Fitting a nanobody to a DUF6894 protein

An aspartate side chain is costly to take out of water unless it finds a polar partner, while a leucine or phenylalanine is readily buried. The site considered here, on a DUF6894 domain-containing protein from Aurantimonadaceae, mixes acidic and oily residues across strands, loops and a helical stretch. A nanobody has to accommodate both with its three binding loops, CDR1, CDR2 and CDR3.

The target sequence: MPRYYFDIEDQDDLSRDDTGIECTSRDAIRNAAVDALPDLARDLILGDEHHTIVVLVRDETGRKIYRASLTVDAAWLDGPER

The starting nanobody: EVQLVESGGGLVQPGGSLTLSCAASGFSFIPFLMAWYRQAPGKKRELVAGIGVYGRTTYMDSVKGRFTISRDNAKNSVYLQMNSLRAEDTAVYYCAARYVFARGDYGYWGQGTLVTVSS

The two are predicted to dock like this:
Amino acid sequence: MPRYYFDIEDQDDLSRDDTGIECTSRDAIRNAAVDALPDLARDLILGDEHHTIVVLVRDETGRKIYRASLTVDAAWLDGPER
Amino acid sequence: EVQLVESGGGLVQPGGSLTLSCAASGFSFIPFLMAWYRQAPGKKRELVAGIGVYGRTTYMDSVKGRFTISRDNAKNSVYLQMNSLRAEDTAVYYCAARYVFARGDYGYWGQGTLVTVSS
Repeated sequence: MPRYYFDIEDQDDLSRDDTGIECTSRDAIRNAAVDALPDLARDLILGDEHHTIVVLVRDETGRKIYRASLTVDAAWLDGPER
Repeated sequence: EVQLVESGGGLVQPGGSLTLSCAASGFSFIPFLMAWYRQAPGKKRELVAGIGVYGRTTYMDSVKGRFTISRDNAKNSVYLQMNSLRAEDTAVYYCAARYVFARGDYGYWGQGTLVTVSS
């Protein structure tokens, strides 16, 4: 069974995944990466108006095969420049 | 190969304090969610406290202000500081871990450590 690794990029920080999980389809890979983003966001986004969290998926050879991201982009609409 | 070992349980008087420890081996602590559960005799196992991959904490209502969960990723350890203990806190306490990219509930569990709050 192929194993895939899910690295987390938060601003300048990269957390390398040395555990991974076995996935048997591209749907399983997508679901693992995308479904984790809300949990990671609750942990990492603490009131920021602009924040992007990225999950980068690697196969066993180290090749990056999938990217998923979640972005908060917030602004006051009653400001003079927004 | 993932192993979780709890320690620190024991007998304590009401109002007393205990610190539970959970040592983890066989995995990089990031990206795991960690939690403490407890189970009293004849009761369902219940979530006591959880701590996210990067430190966000959650608590059941009855322990807020009395219990503190923390994690030390360098030591692969999770702690539960229990203050102002009450008789209803008597239970076996379990450390649990969940790989954040896996579906489902917590998949790794320790053997448990008994906490008894009694005069």

Every structure and binding outcome below comes from computation, with nothing measured. Residues are numbered sequentially along each chain, not by an antibody scheme. Replacements are always in the binder, and each variant is made from and compared with the parent sequence, the best design so far.

Y99 in CDR3 hydrogen-bonds to target D17 and rests against D17, T19, G20 and I21, while binder Y106 has no steady contact. Is binding predicted to be better with Y99H/Y106K?

Result: No, about the same, so the parent sequence stays. H99 keeps the D17 bond and I21 contact but leaves T19 and G20, and K106 finds no partner. Histidine appears able to cover tyrosine's polar role.

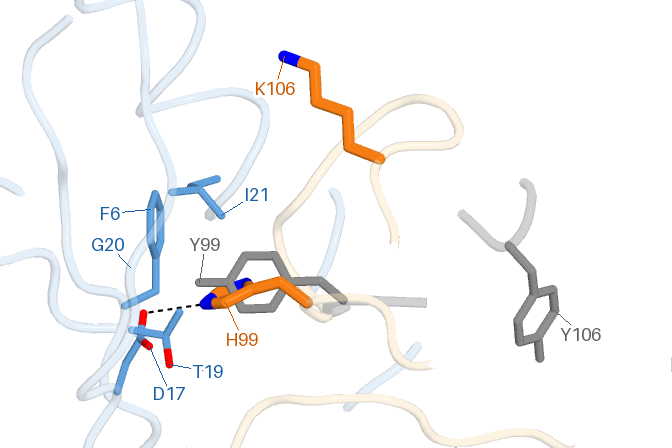
Y99H/Y106K with target F6, D17, T19, G20 and I21, showing old side chains in gray, new ones in orange and target residues in blue. Here and below, any dashes link polar atoms that lie close in one sampled model; the discussion ignores those that don't recur across predictions.

In CDR1, I30 only grazes target S15, and P31 lies against target D17. What is the expected outcome of I30R/P31V?

Result: Likely improved binding, and this becomes the parent sequence. R30 forms a salt bridge with target D13 and a hydrogen bond to S15, although binder Y54 loses its own bond to S15. V31 keeps D17 and adds target I8. Both replacements make chemical sense, but their contributions cannot be separated here.

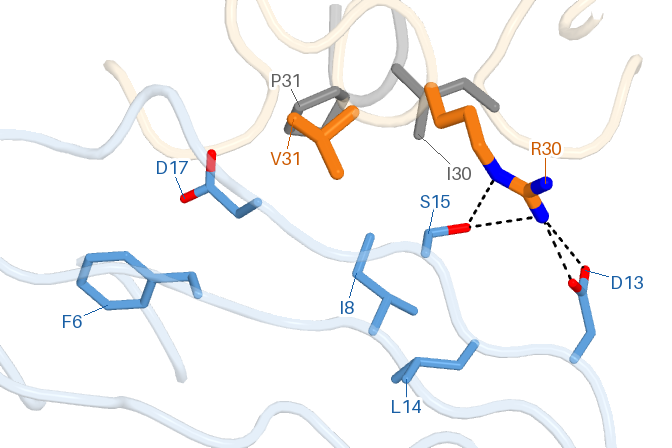
I30R/P31V with target I8, D13, S15 and D17.

G55 in CDR2 brushes target D43, and V100 in CDR3 lightly touches target I8, A36 and L40. Might G55E/V100L bind more poorly?

Result: Yes, far poorer binding is expected. L100 settles against A36 and L40, while E55 has no steady contact. A carboxylate near D43 may be repelled, or the loop may need glycine's flexibility, though the leucine could also be responsible.

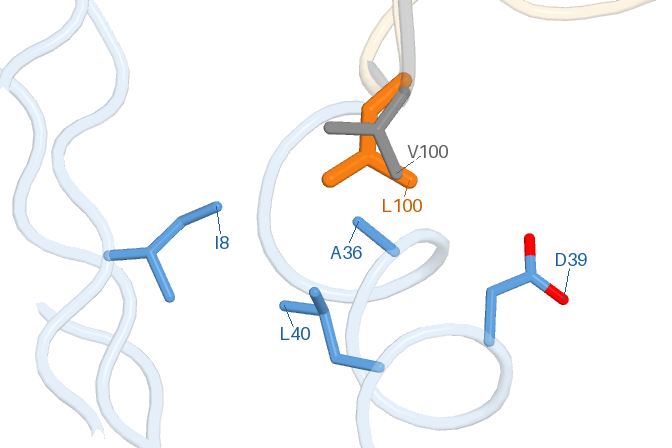
V100L with target I8, A36, D39 and L40.

R56 in CDR2 lies against target R42 and D43, with a backbone hydrogen bond to D43. F101 in CDR3 sits among target F6, I8, A36 and V55. After R56K/F101V, should the binder attach better?

Result: No, it is predicted to attach far less well. K56 keeps the D43 bond and adds one to the R42 backbone. V101 touches target F6, I21 and A32 but loses I8, A36 and V55. Valine is probably too short to fill this hydrophobic pocket between strands and helix.

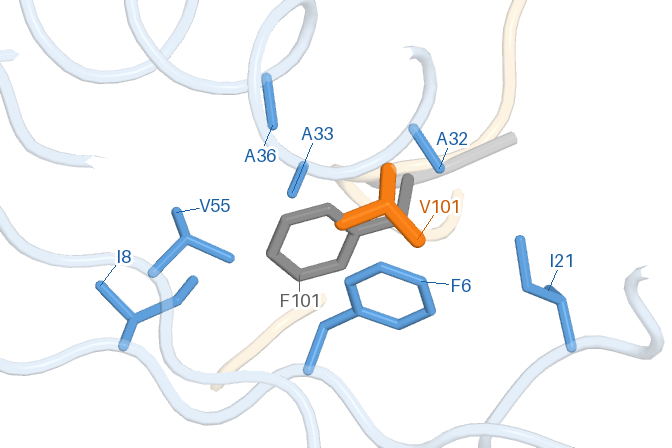
F101V with target F6, I8, I21, A32, A36 and V55.

V31 touches target I8 and D17, close to the pocket holding binder F101. Any binding benefit from V31W/F101L?

Result: None; it is a large predicted liability. The binder cannot be placed reliably, so there are no new contacts to read. Tryptophan may crowd the target's strands, and leucine may underfill the pocket.

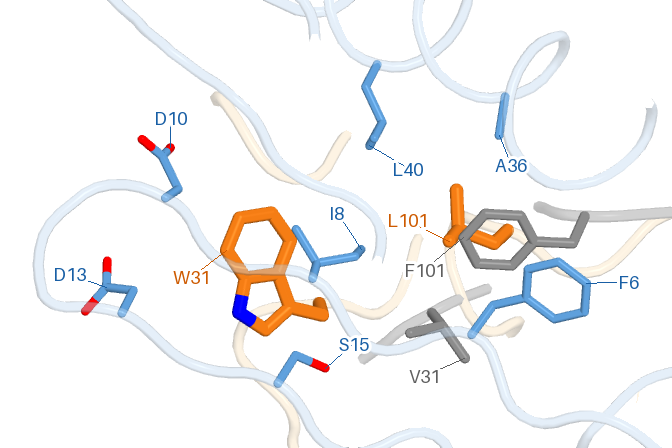
V31W/F101L with target F6, I8, S15, A36 and L40.

R56 leans on target R42 and D43, while Y99 covers the target loop from D17 to I21. Is binding predicted to be better with R56W/Y99K?

Result: No, far worse. No dependable model of the complex emerges. Lysine lacks a flat ring to lay against the loop, and tryptophan may fit badly where flexible arginine sits, but either explanation is tentative.

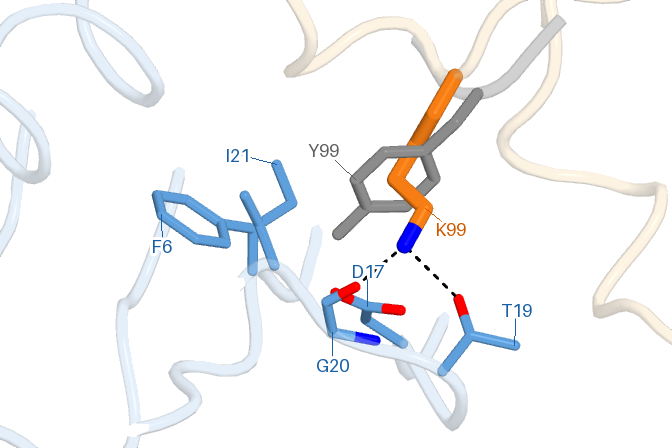
Y99K with target D17, T19, G20 and I21.

R30 engages target D13 and S15. Y54 in CDR2 contacts target D10, L40, D43 and L44. How is R30F/Y54F expected to compare with the parent sequence?

Result: Binding is likely impaired. F30 still touches S15, but without the hydrogen bond or the D13 salt bridge. F54 keeps most of tyrosine's contacts, apart from D10. The lost polar interactions at position 30 look like the greater cost.

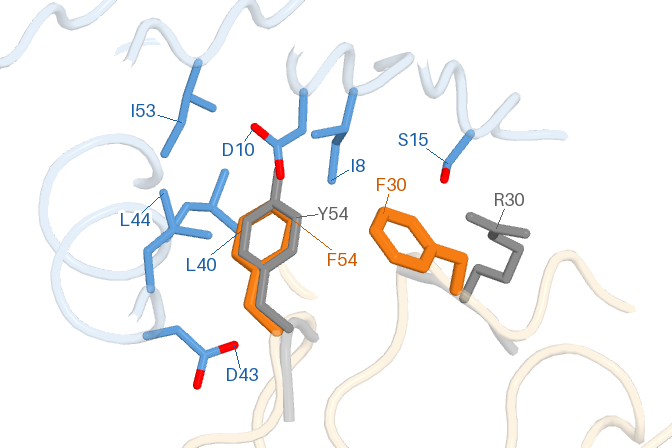
R30F/Y54F with target D10, S15, L40, D43 and L44.

S28 in CDR1 hydrogen-bonds to the backbone of target D18 and T19, with further bonding to T19, and G55 skims target D43. Might S28H/G55N bind more poorly?

Result: Yes, poorer binding is expected. H28 trades serine's network for a bond to the backbone of target R16, while N55 still only skims D43. A small hydroxyl probably fits against this loop more closely than a ring can, although losing glycine may contribute.

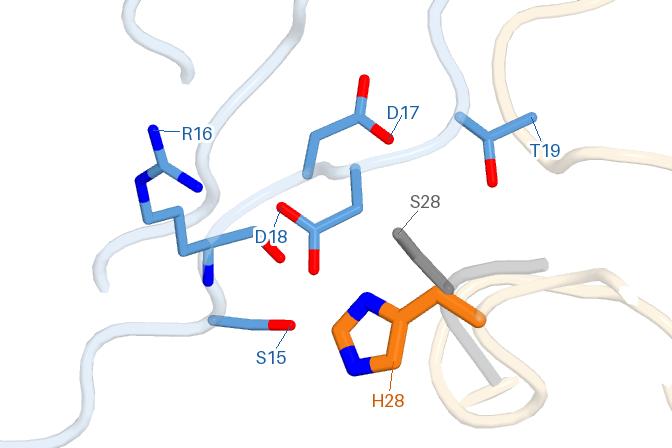
S28H with target R16, D17, D18 and T19.

F32 in CDR1 rests on target T19, part of the loop that binder Y99 covers. Should the binder attach better after F32S/Y99V?

Result: No, it is predicted to attach less well. S32 has no lasting contact, and V99 merely grazes target I21. New polar contacts elsewhere, including a salt bridge from binder R98 to target D39, apparently do not make up for removing both rings.

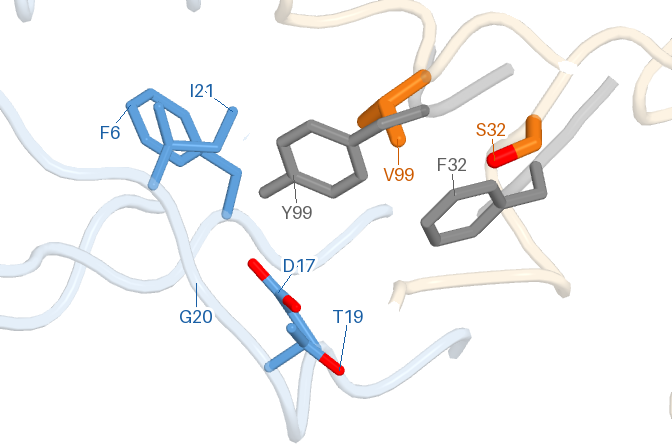
F32S/Y99V with target D17, T19, G20 and I21.

R56 meets the end of the target helix at R42 and D43. Any binding benefit from reversing its charge with R56D?

Result: None; this replacement alone is a large predicted liability. The model gives no trustworthy binding position. Aspartate is plausibly repelled by D43 and too short to reproduce arginine's packing.

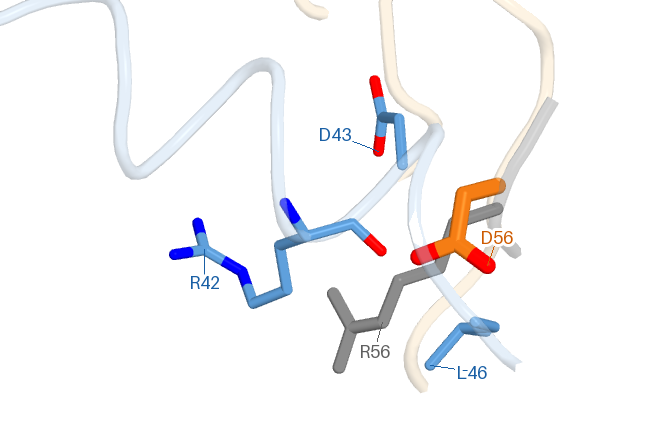
R56D with target R42, D43 and L46.

Y54 lies against target D10, L40, D43 and L44, with a backbone hydrogen bond to D43. Is binding predicted to be better with Y54F alone?

Result: Yes, better, and Y54F joins the parent sequence. In this model F54 lacks the backbone bond but keeps those neighbors and also reaches target I8 and I53. Without its hydroxyl, the ring probably sits more comfortably among oily side chains. This also points to R30F as the harmful half of R30F/Y54F.

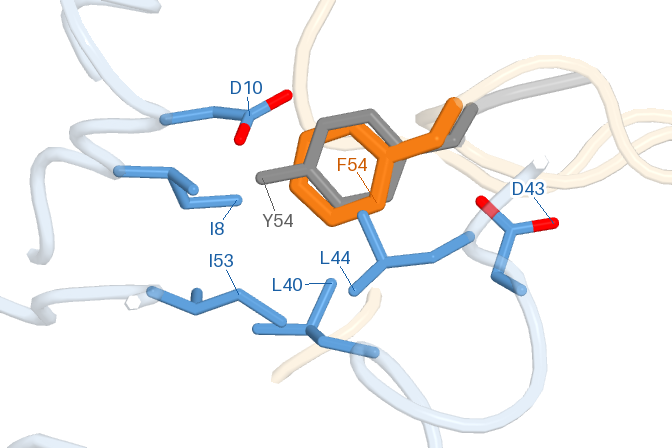
Y54F with target I8, D10, L40, D43, L44 and I53.

V31 now touches target I8, S15 and D17. R56 contacts target D43 and R42, close to the latter's positive charge. What is the expected outcome of V31L/R56K?

Result: Likely impaired binding. L31 keeps I8 and D17 but loses S15, and binder R30 loses its hydrogen bond there too. K56 bonds to the R42 backbone but no longer packs against that residue. Leucine may disturb CDR1, or lysine may be an incomplete substitute for arginine.

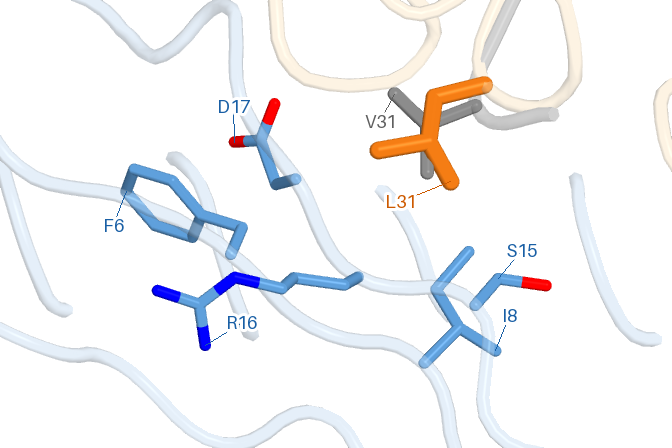
V31L with target I8, S15, R16 and D17.

Y99 still bonds to target D17 and lies along T19, G20 and I21, while D105 in CDR3 makes no steady contact. Might Y99H/D105G bind more poorly?

Result: No; it is predicted to bind better, and both replacements enter the parent sequence. H99 keeps D17, G20 and I21, and G105 stays clear of the target. Binder F27 picks up target T19, and binder F101 adds target A33 and L40 as V100 lets go of L40. Since Y99H/Y106K makes little difference, D105G may help by relaxing the loop or removing negative charge near an acidic target, but no variant isolates it.

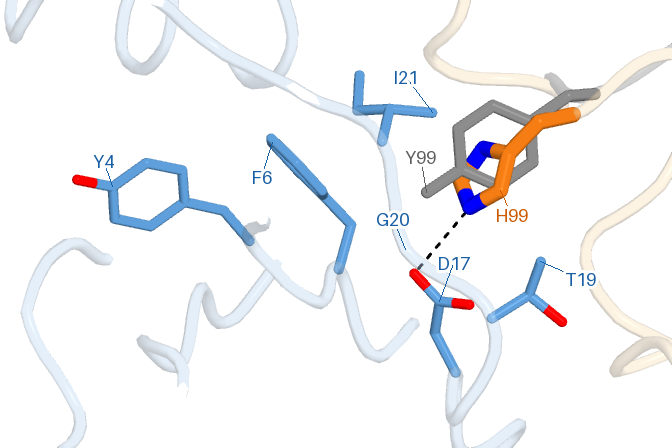
Y99H with target D17, T19, G20 and I21.

S28 bonds to target D18 and T19, and H99 bonds to D17 in the same target loop. After S28H/H99V, should the binder attach better?

Result: No, it is predicted to attach far less well. Its placement becomes uncertain. Each replacement gives up hydrogen bonds in an earlier variant, so together they may release this loop from both CDR1 and CDR3.

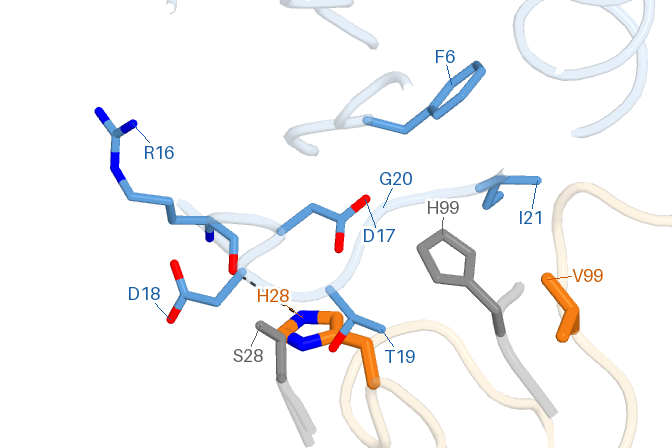
S28H/H99V with target D17, D18, T19, G20 and I21.

The ring of F32 lies against target T19. Any binding benefit from F32V?

Result: None; it is a predicted liability. V32 makes no steady contact. Binder H99 takes up T19, but V31 loses target I8 and F101 loses target L40. As with serine here, the shorter side chain seems unable to reach, so being hydrophobic is not enough.

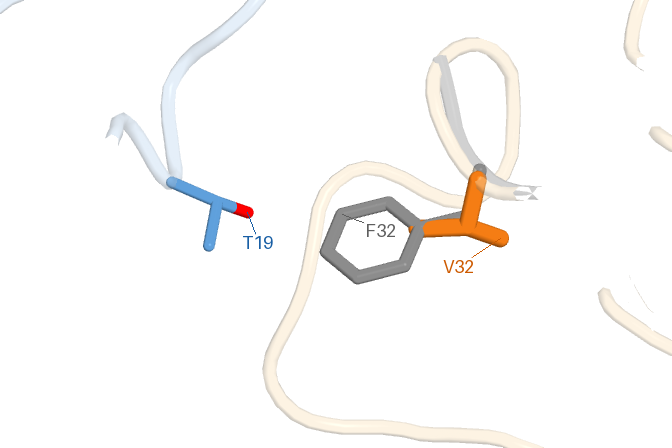
F32V with target T19.

F101 is now surrounded by target F6, I8, A33, A36, L40 and V55. Is binding predicted to be better with F101K?

Result: No, far worse. No reliable bound arrangement is found. Although the target is acidic overall, this pocket is nonpolar, and lysine would probably bury an unpaired charge while giving up the ring's packing.

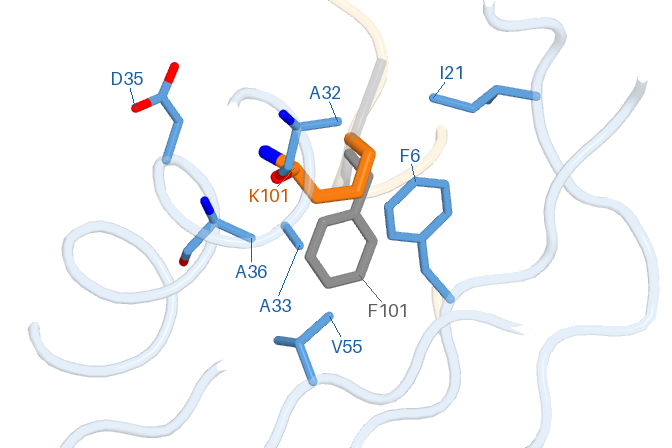
F101K with target F6, A33, D35, A36 and V55.

V31 sits against target I8, S15 and D17, and F54 against target D10, L40, D43 and L44. How is V31Y/F54Y expected to fare?

Result: Binding is likely to be greatly impaired. Y31 hydrogen-bonds to the backbone of target F6, I8 and S15, and binder R56 gains a salt bridge to D43. However, Y54 retains only D43, and binder R30 loses its bridge to target D13. The bulky Y31 may wedge the surfaces apart, adding to the cost of restoring the hydroxyl at position 54.

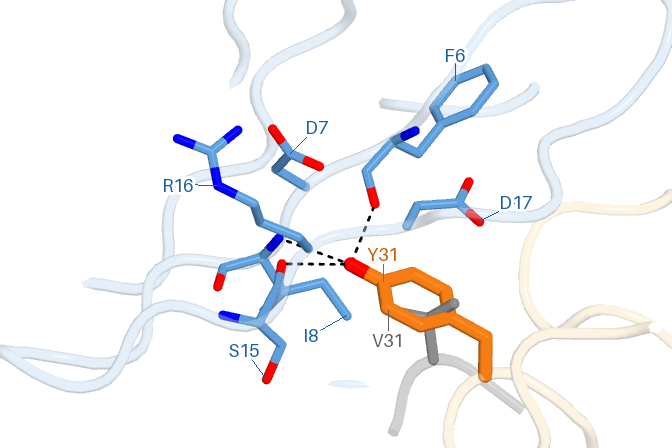
V31Y with target F6, I8, S15, R16 and D17.

The best design of the series carries I30R/P31V/Y54F/Y99H/D105G. It is predicted to bind far better than the starting nanobody, and its interface is modelled with confidence.

Its sequence: EVQLVESGGGLVQPGGSLTLSCAASGFSFRVFLMAWYRQAPGKKRELVAGIGVFGRTTYMDSVKGRFTISRDNAKNSVYLQMNSLRAEDTAVYYCAARHVFARGGYGYWGQGTLVTVSS

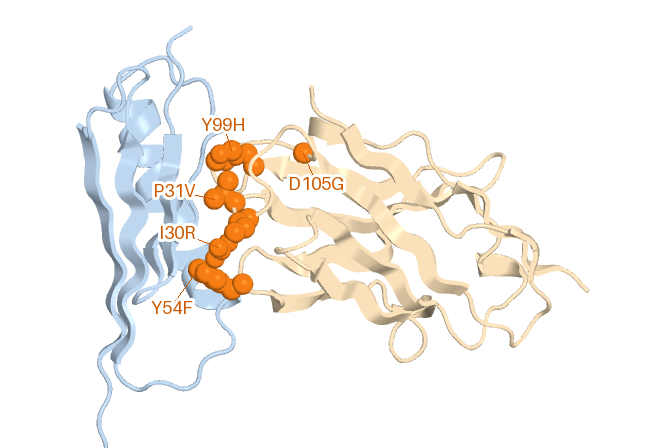
The whole final complex, with the target in pale blue, the binder in pale orange and side chains that differ from the start as orange spheres.

For this target, the predictions favor nonpolar rings on the oily surfaces: binder F101 in the pocket around target F6, I8, A36 and V55, and binder F54 against target L40 and L44. Along the target loop from D17 to I21, they favor a small hydrogen-bonding serine at binder position 28, phenylalanine's reach at 32, and a ring that can bond to D17 at 99, either histidine or tyrosine. Near the acids they favor arginine, with binder R30 at target D13 and binder R56 beside target D43. Binder R103 also pairs with target D35, though no variant tests it.

The clearest things to avoid are a positive charge at binder position 101, an acid at 56, a short side chain at 32 and the loss of arginine at 30. Paired replacements also suggest, less firmly, keeping a compact valine at 31 and glycine at 55. Several poorer variants gain hydrogen bonds or salt bridges, so a new contact is best judged alongside whatever it displaces.